User: The target is the addiction module toxin RelE: MTWNLAFYQTPRGERPAAAFVEQLPEPARAEVAALLAALRERGNLLRPPHSKALGDGLFELRSVKHAVRVFYMFLPGQQIVLLDGIVKKRDDIPATVLRRIRLLQSEVMAANRKGGR

The starting nanobody, numbered sequentially along its chain, is: EVQLVESGGGLVQAGDSLRLSCTASGRTLSTYNTAWFRQAPGKEREFVSVIGRNGGGTDYADSVRGRFSISADSAKNTVYLQMNSLKPEDTAVYYCAVSNLPYFVLSGRTSEYDHWGQGTQVTVSS

Computed backbone of the complex, before any changes:
Amino acid sequence: MTWNLAFYQTPRGERPAAAFVEQLPEPARAEVAALLAALRERGNLLRPPHSKALGDGLFELRSVKHAVRVFYMFLPGQQIVLLDGIVKKRDDIPATVLRRIRLLQSEVMAANRKGGR
Amino acid sequence: EVQLVESGGGLVQAGDSLRLSCTASGRTLSTYNTAWFRQAPGKEREFVSVIGRNGGGTDYADSVRGRFSISADSAKNTVYLQMNSLKPEDTAVYYCAVSNLPYFVLSGRTSEYDHWGQGTQVTVSS
């Protein structure tokens, strides 16, 4: 069963997750592309170490080799929205980064609730 | 309320090119994701191409990648679909549609698009 991947976009049309992946060095970009293909195929069935639930419907796609994290969420109808990404410098995701990503998540949820009716 | 009018369809031979136009009134297209879909006889409406708000990015269905190009002219409030190297399989009614969602969708699920044009017929003879 194939899931639809989408990228969060700002009001100005910028796509943080897409830009982040495009800027990755070749080896990391190739691995993240493979992980995105797996996410597209498996969706909510993708397991650790490639995926981790962060609570409240937020998930991270994980490249252990290159310390890349791509944050995503699910919407009804087999839809996944990629929100943003980082290269992890520490064991934990900085609280400020997570807080920012939760704001993006909230925006997507609000727009989808309105359109879903 | 945004209203969309497609134009530029017609009958052509395989290998020819056409350019479709989607012109909006009532609202500025640059604030929307604008997509082209197509529907062949007896088939479901399928995604062709999308351009994100403010020209924020483009994507294409695999069947048209490399042959079709989407672009926008904000001054004319118009989005174009340039269709090159046309094949009989490209025969369909082509629709433009817009979405104001804060995410950019590749799959082109029709339910994510709020407003649709009436369509323009493209027929490619072999």

All structures and binding effects here are model predictions, so experiments might show something different.

In the first trial, do the binder changes G52→A and R109→G make binding tighter or looser?

Reply: Far looser, by prediction, so the starting design stays. Binder G52 in CDR2 grazes target Q9, while R109 in CDR3 hydrogen-bonds to target Q79 and the backbone of G77. The variant has no reliable pose. Glycine cannot make arginine's side-chain bonds, and alanine may crowd position 52, but either change could be responsible.

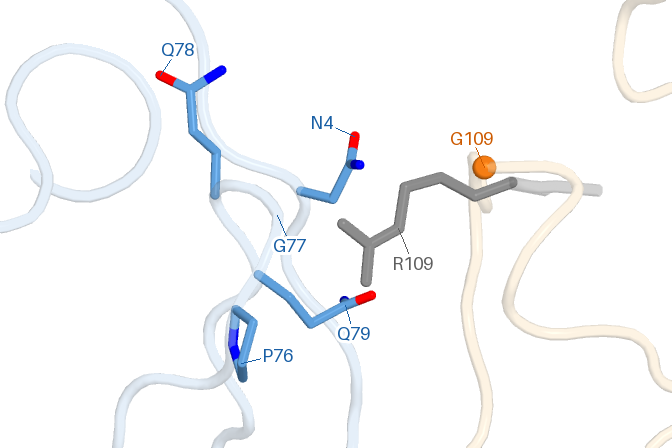
Binder R109→G near target G77 and Q79, with the old side chain gray, the new one orange and target residues blue. The close-ups each come from a single predicted structure, whose polar contacts are dashed; only those that persist from model to model count as bonds in the text.

User: Do R53→W and F104→V give better affinity than the best design so far?

Reply: No, predicted affinity is much poorer, and both are dropped. Binder R53 lies against target Q9, P11 and G13, while binder F104 pairs its backbone with target F7 and rests on R15. The variant cannot be placed confidently. A bulky indole or a short, branched valine might fit badly, but their effects are not separated.

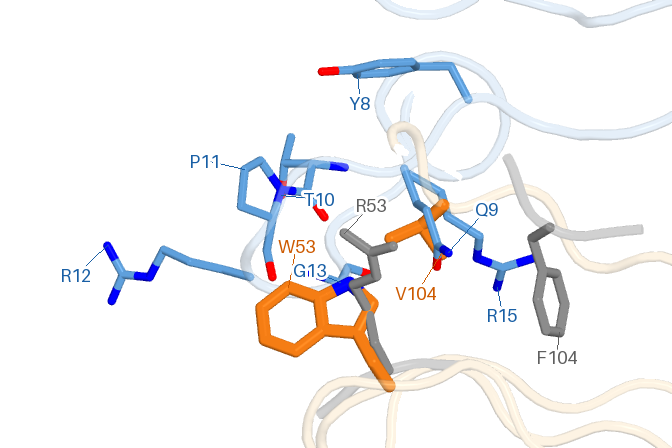
R53→W and F104→V laid onto the earlier pose, near target Q9, P11, G13 and R15.

User: With G57→S and P102→R, is it a stronger binder or a weaker one?

Reply: A weaker one, as modelled, so neither is kept. Binder S57 turns a faint touch on target R15 into a hydrogen bond. R102 keeps proline's backbone bond to target Q9 and its packing on Y8, E107, V108 and A111, adding P11 and a salt bridge to E107. However, the backbones of binder G56 and L101 lose their bonds to target R15 and Q9, respectively, which may outweigh the gains.

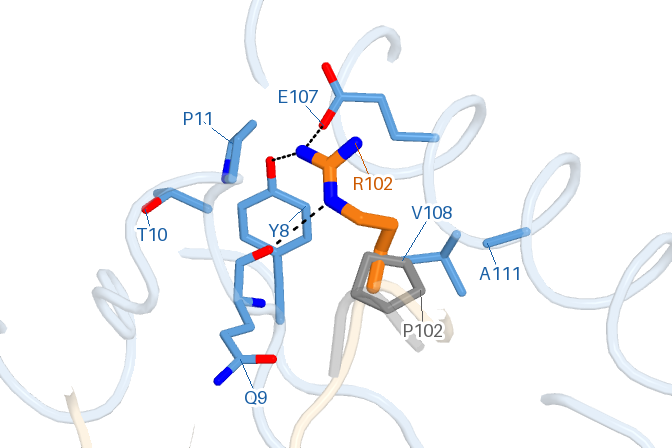
P102→R among target Y8, Q9, P11, E107, V108 and A111.

User: Rank L101→I against the best design so far: which binds more strongly?

Reply: The best design so far, by a wide predicted margin, so leucine stays. Binder L101 bonds through its backbone to target Q9 and leans on A111 in a helix. Isoleucine only brushes Q9, the pose shifts, and binder R109 loses its bond to target Q79. Branching nearer the backbone may keep the loop from seating as before.

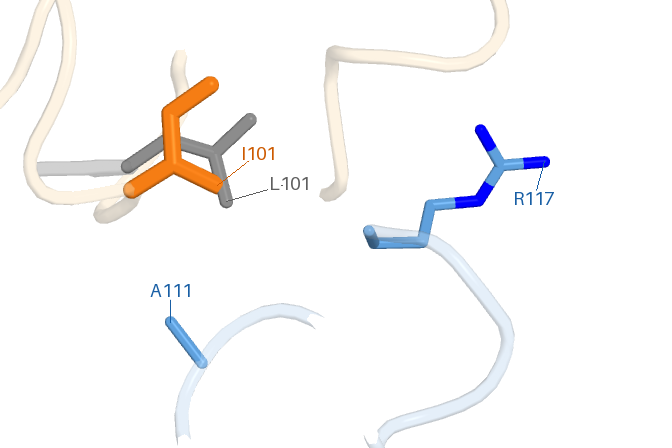
L101→I near target A111 and R117.

User: S99→N: good or bad for binding?

Reply: Neither, really. Predicted binding holds steady, and the change is not adopted here. Neither residue makes a lasting target contact. Elsewhere, binder R53 gains bonds to the backbone of target Q9 and T10, and binder L106 pairs with target L5. R53 also leaves target P11 and G13, and binder R109 loses its bond to target Q79, so the effects may cancel.

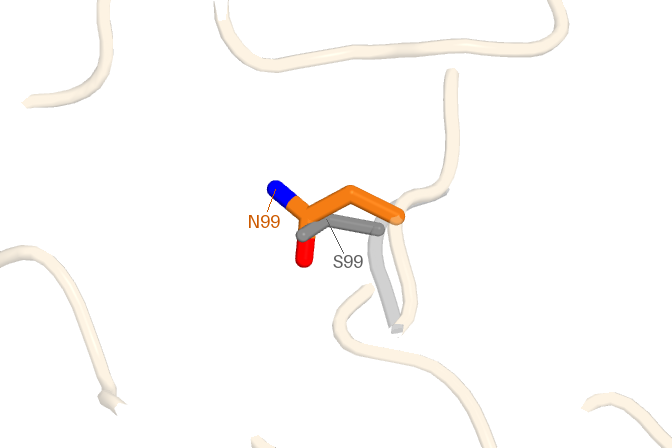
S99→N, with no target residue close enough to be drawn.

User: Does G56→Q together with S99→N make it bind more tightly or more loosely?

Reply: More tightly, according to the prediction, making this the best design so far. Binder Q56 keeps glycine's backbone bond to target R15 and adds packing against G13, while binder N99 still has no steady contact. Binder R53 gains a bond to the backbone of target T10 and binder L106 settles against target L5, though binder N54 loses its bond to target P11. Since S99→N alone is neutral, glutamine's added reach probably supplies the gain, perhaps with help from N99.

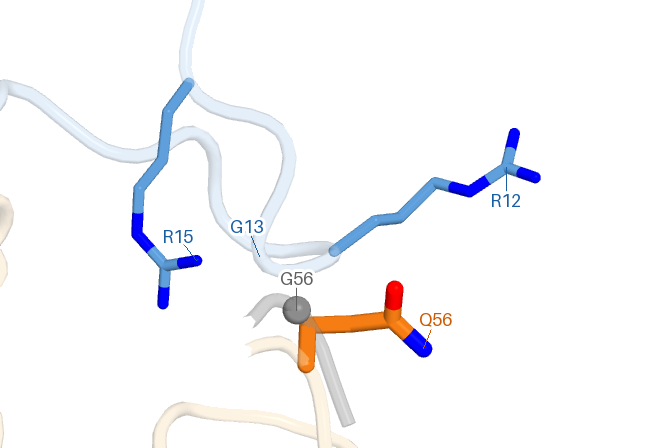
G56→Q beside target R12, G13 and R15.

User: Do Y113→W and D114→A improve affinity over that design?

Reply: No, computed affinity is about equal, and neither is carried forward. Binder position 113 has no steady target contact with either ring. D114 has none either, and A114 merely skims target G116. These positions seem too peripheral to matter much.

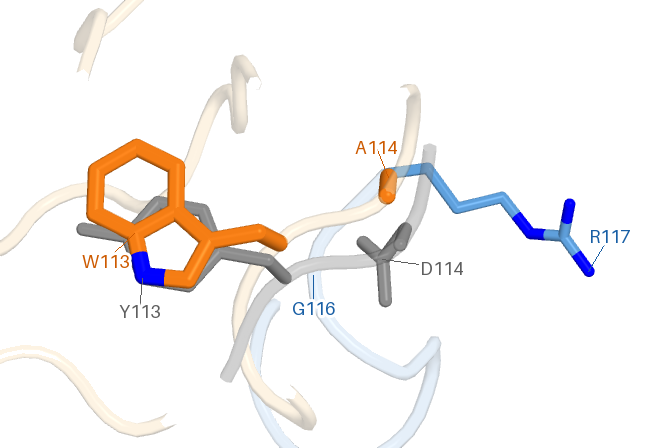
Y113→W and D114→A near target G116 and R117.

User: Which better describes Y103→L with F104→M: stronger or weaker?

Reply: Much weaker in the prediction, so both are discarded. Binder Y103 covers a hydrophobic patch of target A6, L75, V81 and V108, next to where binder F104 meets target F7 and R15. No dependable pose emerges for the variant. Leucine may cover the patch less well than a broad ring, though methionine could also contribute.

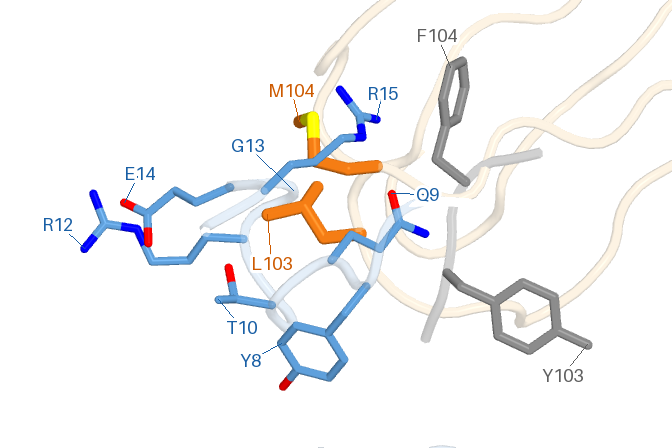
Y103→L and F104→M laid onto the earlier pose, near target Y8, Q9 and R15.

User: How does G52→W rank against the best design so far?

Reply: The best design so far is predicted to bind far more strongly, so glycine remains. Binder G52 now just touches target R15, and with tryptophan there is no convincing pose. This single change suggests that the position lacks room for a large side chain, or needs a backbone shape that favors glycine.

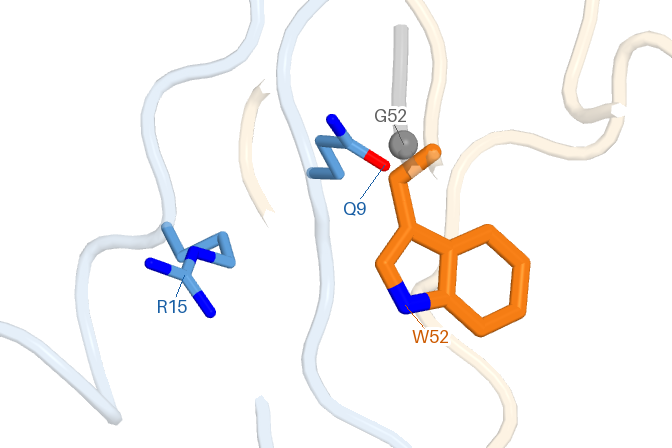
G52→W beside target Q9 and R15.

User: G52→I plus N54→D: good or bad for binding?

Reply: Bad; modelled binding drops sharply, and neither is kept. Binder G52 sits at the edge of target R15, and binder N54 bonds to the backbone of target R12. The variant has no trustworthy placement. Isoleucine may crowd position 52, as alanine and tryptophan might, and aspartate lacks asparagine's hydrogen-bond donor. Either could account for the loss.

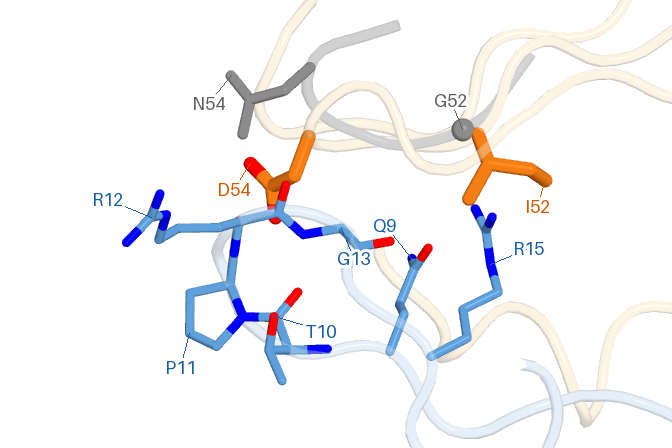
G52→I and N54→D laid onto the earlier pose, near target Q9, R12 and R15.

User: Does P102→L tighten or loosen binding?

Reply: It is predicted to loosen it greatly, so proline stays. Leucine retains the backbone bond to target Q9 and the packing on Y8, E107 and A111, but trades V108 for P11. Binder R53 also loses its bond to target T10. These modest differences hardly explain so large a drop. Since arginine also does worse here, proline's ring may be holding CDR3 in a useful shape.

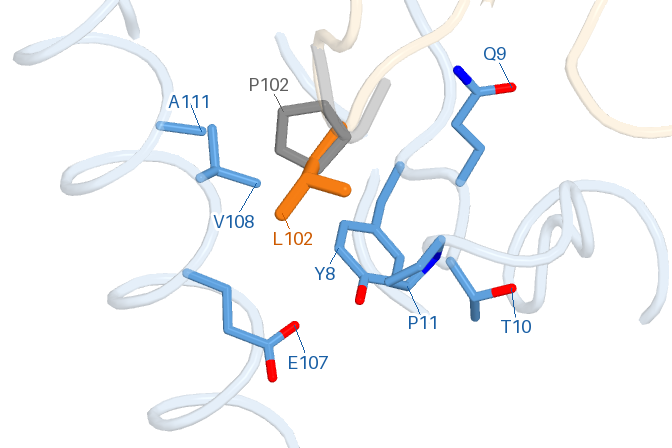
P102→L among target Y8, Q9, P11, E107, V108 and A111.

User: Do N33→S and R53→Y give better affinity?

Reply: No, expected affinity is far poorer, and both are dropped. Binder N33 in CDR1 hydrogen-bonds to target Q9, while binder R53 lies along target Q9, P11 and G13 and bonds to the backbone of T10. The variant finds no reliable pose. Serine may be too short, or tyrosine too rigid to follow this target loop.

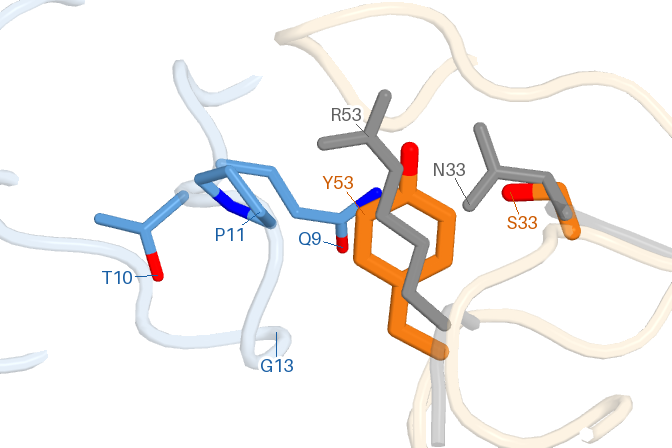
N33→S and R53→Y near target Q9, T10, P11 and G13.

User: Is the variant with Y103→L and V105→F a stronger binder or a weaker one?

Reply: A far weaker one, as computed, so neither change survives. Binder Y103 sits on the hydrophobic patch, and V105 lightly touches target N4, L5, A6 and Q79. The variant's placement is uncertain. Both trials containing Y103→L fare badly, which hints that the ring matters, but that change is never tested alone, and phenylalanine may be too large at 105.

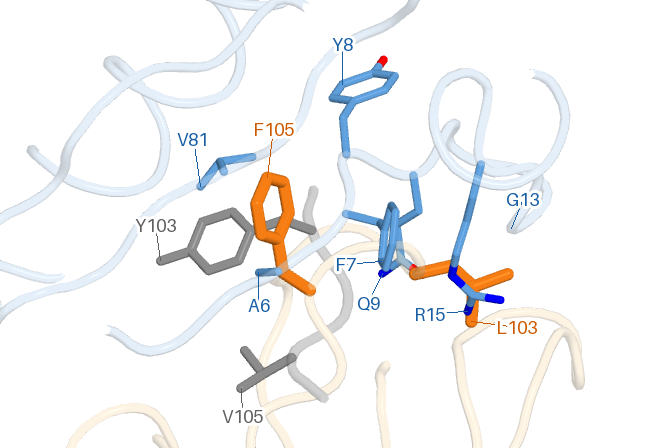
Y103→L and V105→F laid onto the earlier pose, near target A6, F7, Y8 and V81.

User: Which binds more strongly, F104→L with L106→I or the best design so far?

Reply: The variant is predicted to be stronger, and both changes carry forward. Like phenylalanine, binder L104 pairs its backbone with target F7 and rests on R15. Binder I106 likewise keeps the backbone pairing with target L5 and the packing against L5 and F7. Bonds from binder Q56 to target R15 and binder S107 to target N4 disappear, so the contacts do not explain the gain. One or both side chains may simply fit better along this target strand.

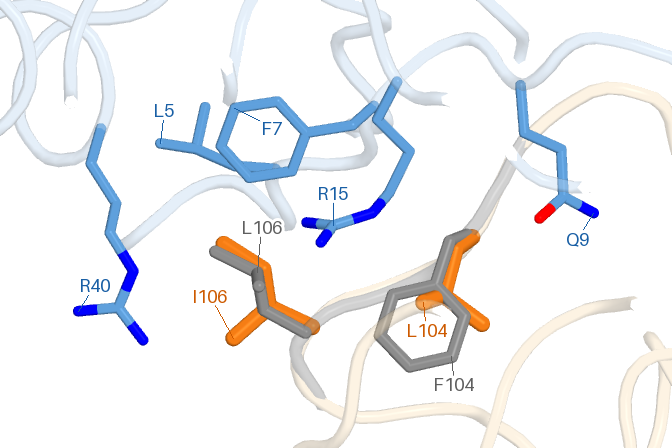
F104→L and L106→I beside target L5, F7 and R15.

User: E112→N in the binder: good or bad?

Reply: Good, predicted affinity rises, and this becomes the best design so far. Glutamate grazes target Q79, and asparagine grazes both N4 and Q79. Nearby, binder R109 exchanges its bond to target Q79 for one to N4, and the backbone of binder S107 also bonds to N4. The benefit looks indirect: removing a negative charge may free R109 to reorient.

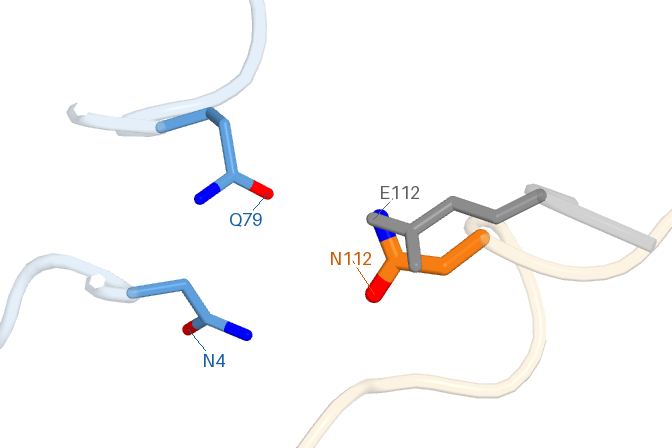
Binder E112→N near target N4 and Q79.

User: Does L104→P bind more tightly or more loosely?

Reply: Far more loosely, by prediction, so leucine is retained. Binder L104 pairs with the backbone of target F7 and contacts R15, whereas the proline variant cannot be placed reliably. Proline has no backbone NH and restricts the chain's shape, so it probably disrupts the strand pairing.

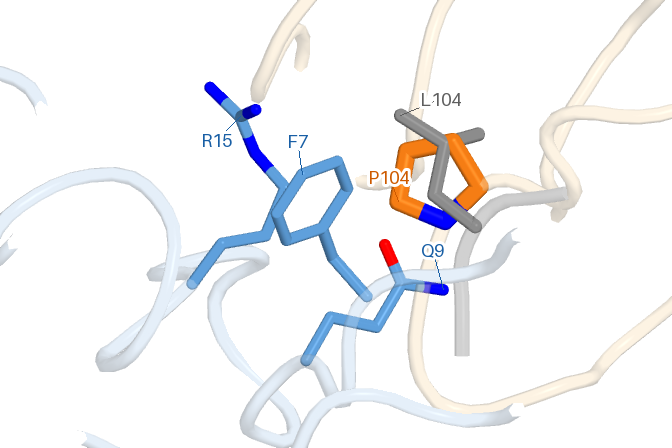
L104→P laid onto the earlier pose, near target F7, Q9 and R15.

User: Which design is best overall, and what does this target want from a binder?

Reply: The best carries G56→Q, S99→N, F104→L, L106→I and E112→N. It is predicted to bind far better than the start, with a confidently modelled interface.

Its sequence is: EVQLVESGGGLVQAGDSLRLSCTASGRTLSTYNTAWFRQAPGKEREFVSVIGRNGQGTDYADSVRGRFSISADSAKNTVYLQMNSLKPEDTAVYYCAVNNLPYLVISGRTSNYDHWGQGTQVTVSS

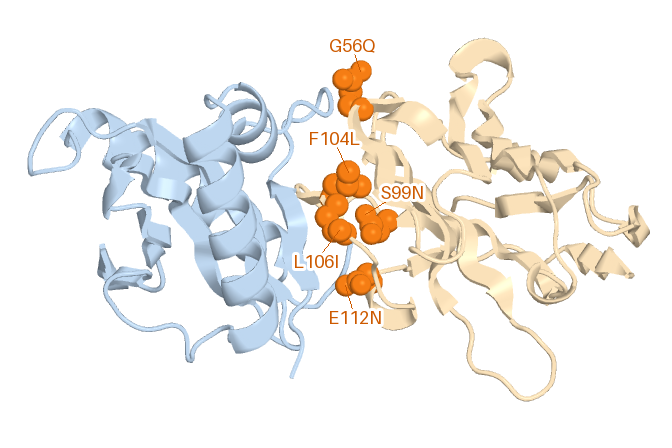
The final complex, with the target pale blue, the binder pale orange and side chains that differ from the start as orange spheres.

The predictions favor a CDR3 whose backbone at 102, 104 and 106 pairs with target Q9, F7 and L5. They favor leucine at binder 101, proline at 102 against the target helix, and tyrosine at 103 over target A6, L75, V81 and V108. Aliphatic residues follow in binder L104, V105 and I106. Binder S107 and R109 then hydrogen-bond to target N4, with neutral asparagine preferred to glutamate at binder 112.

Along the target loop from Q9 to G13, they favor polar binder side chains: N33, R53 and N54 for hydrogen bonds, and Q56 for packing.

They argue against enlarging binder G52, placing isoleucine at 101, replacing P102 or putting proline at 104. Aromatics at 53 and leucine at 103 also look unfavorable, though that evidence comes only from paired changes.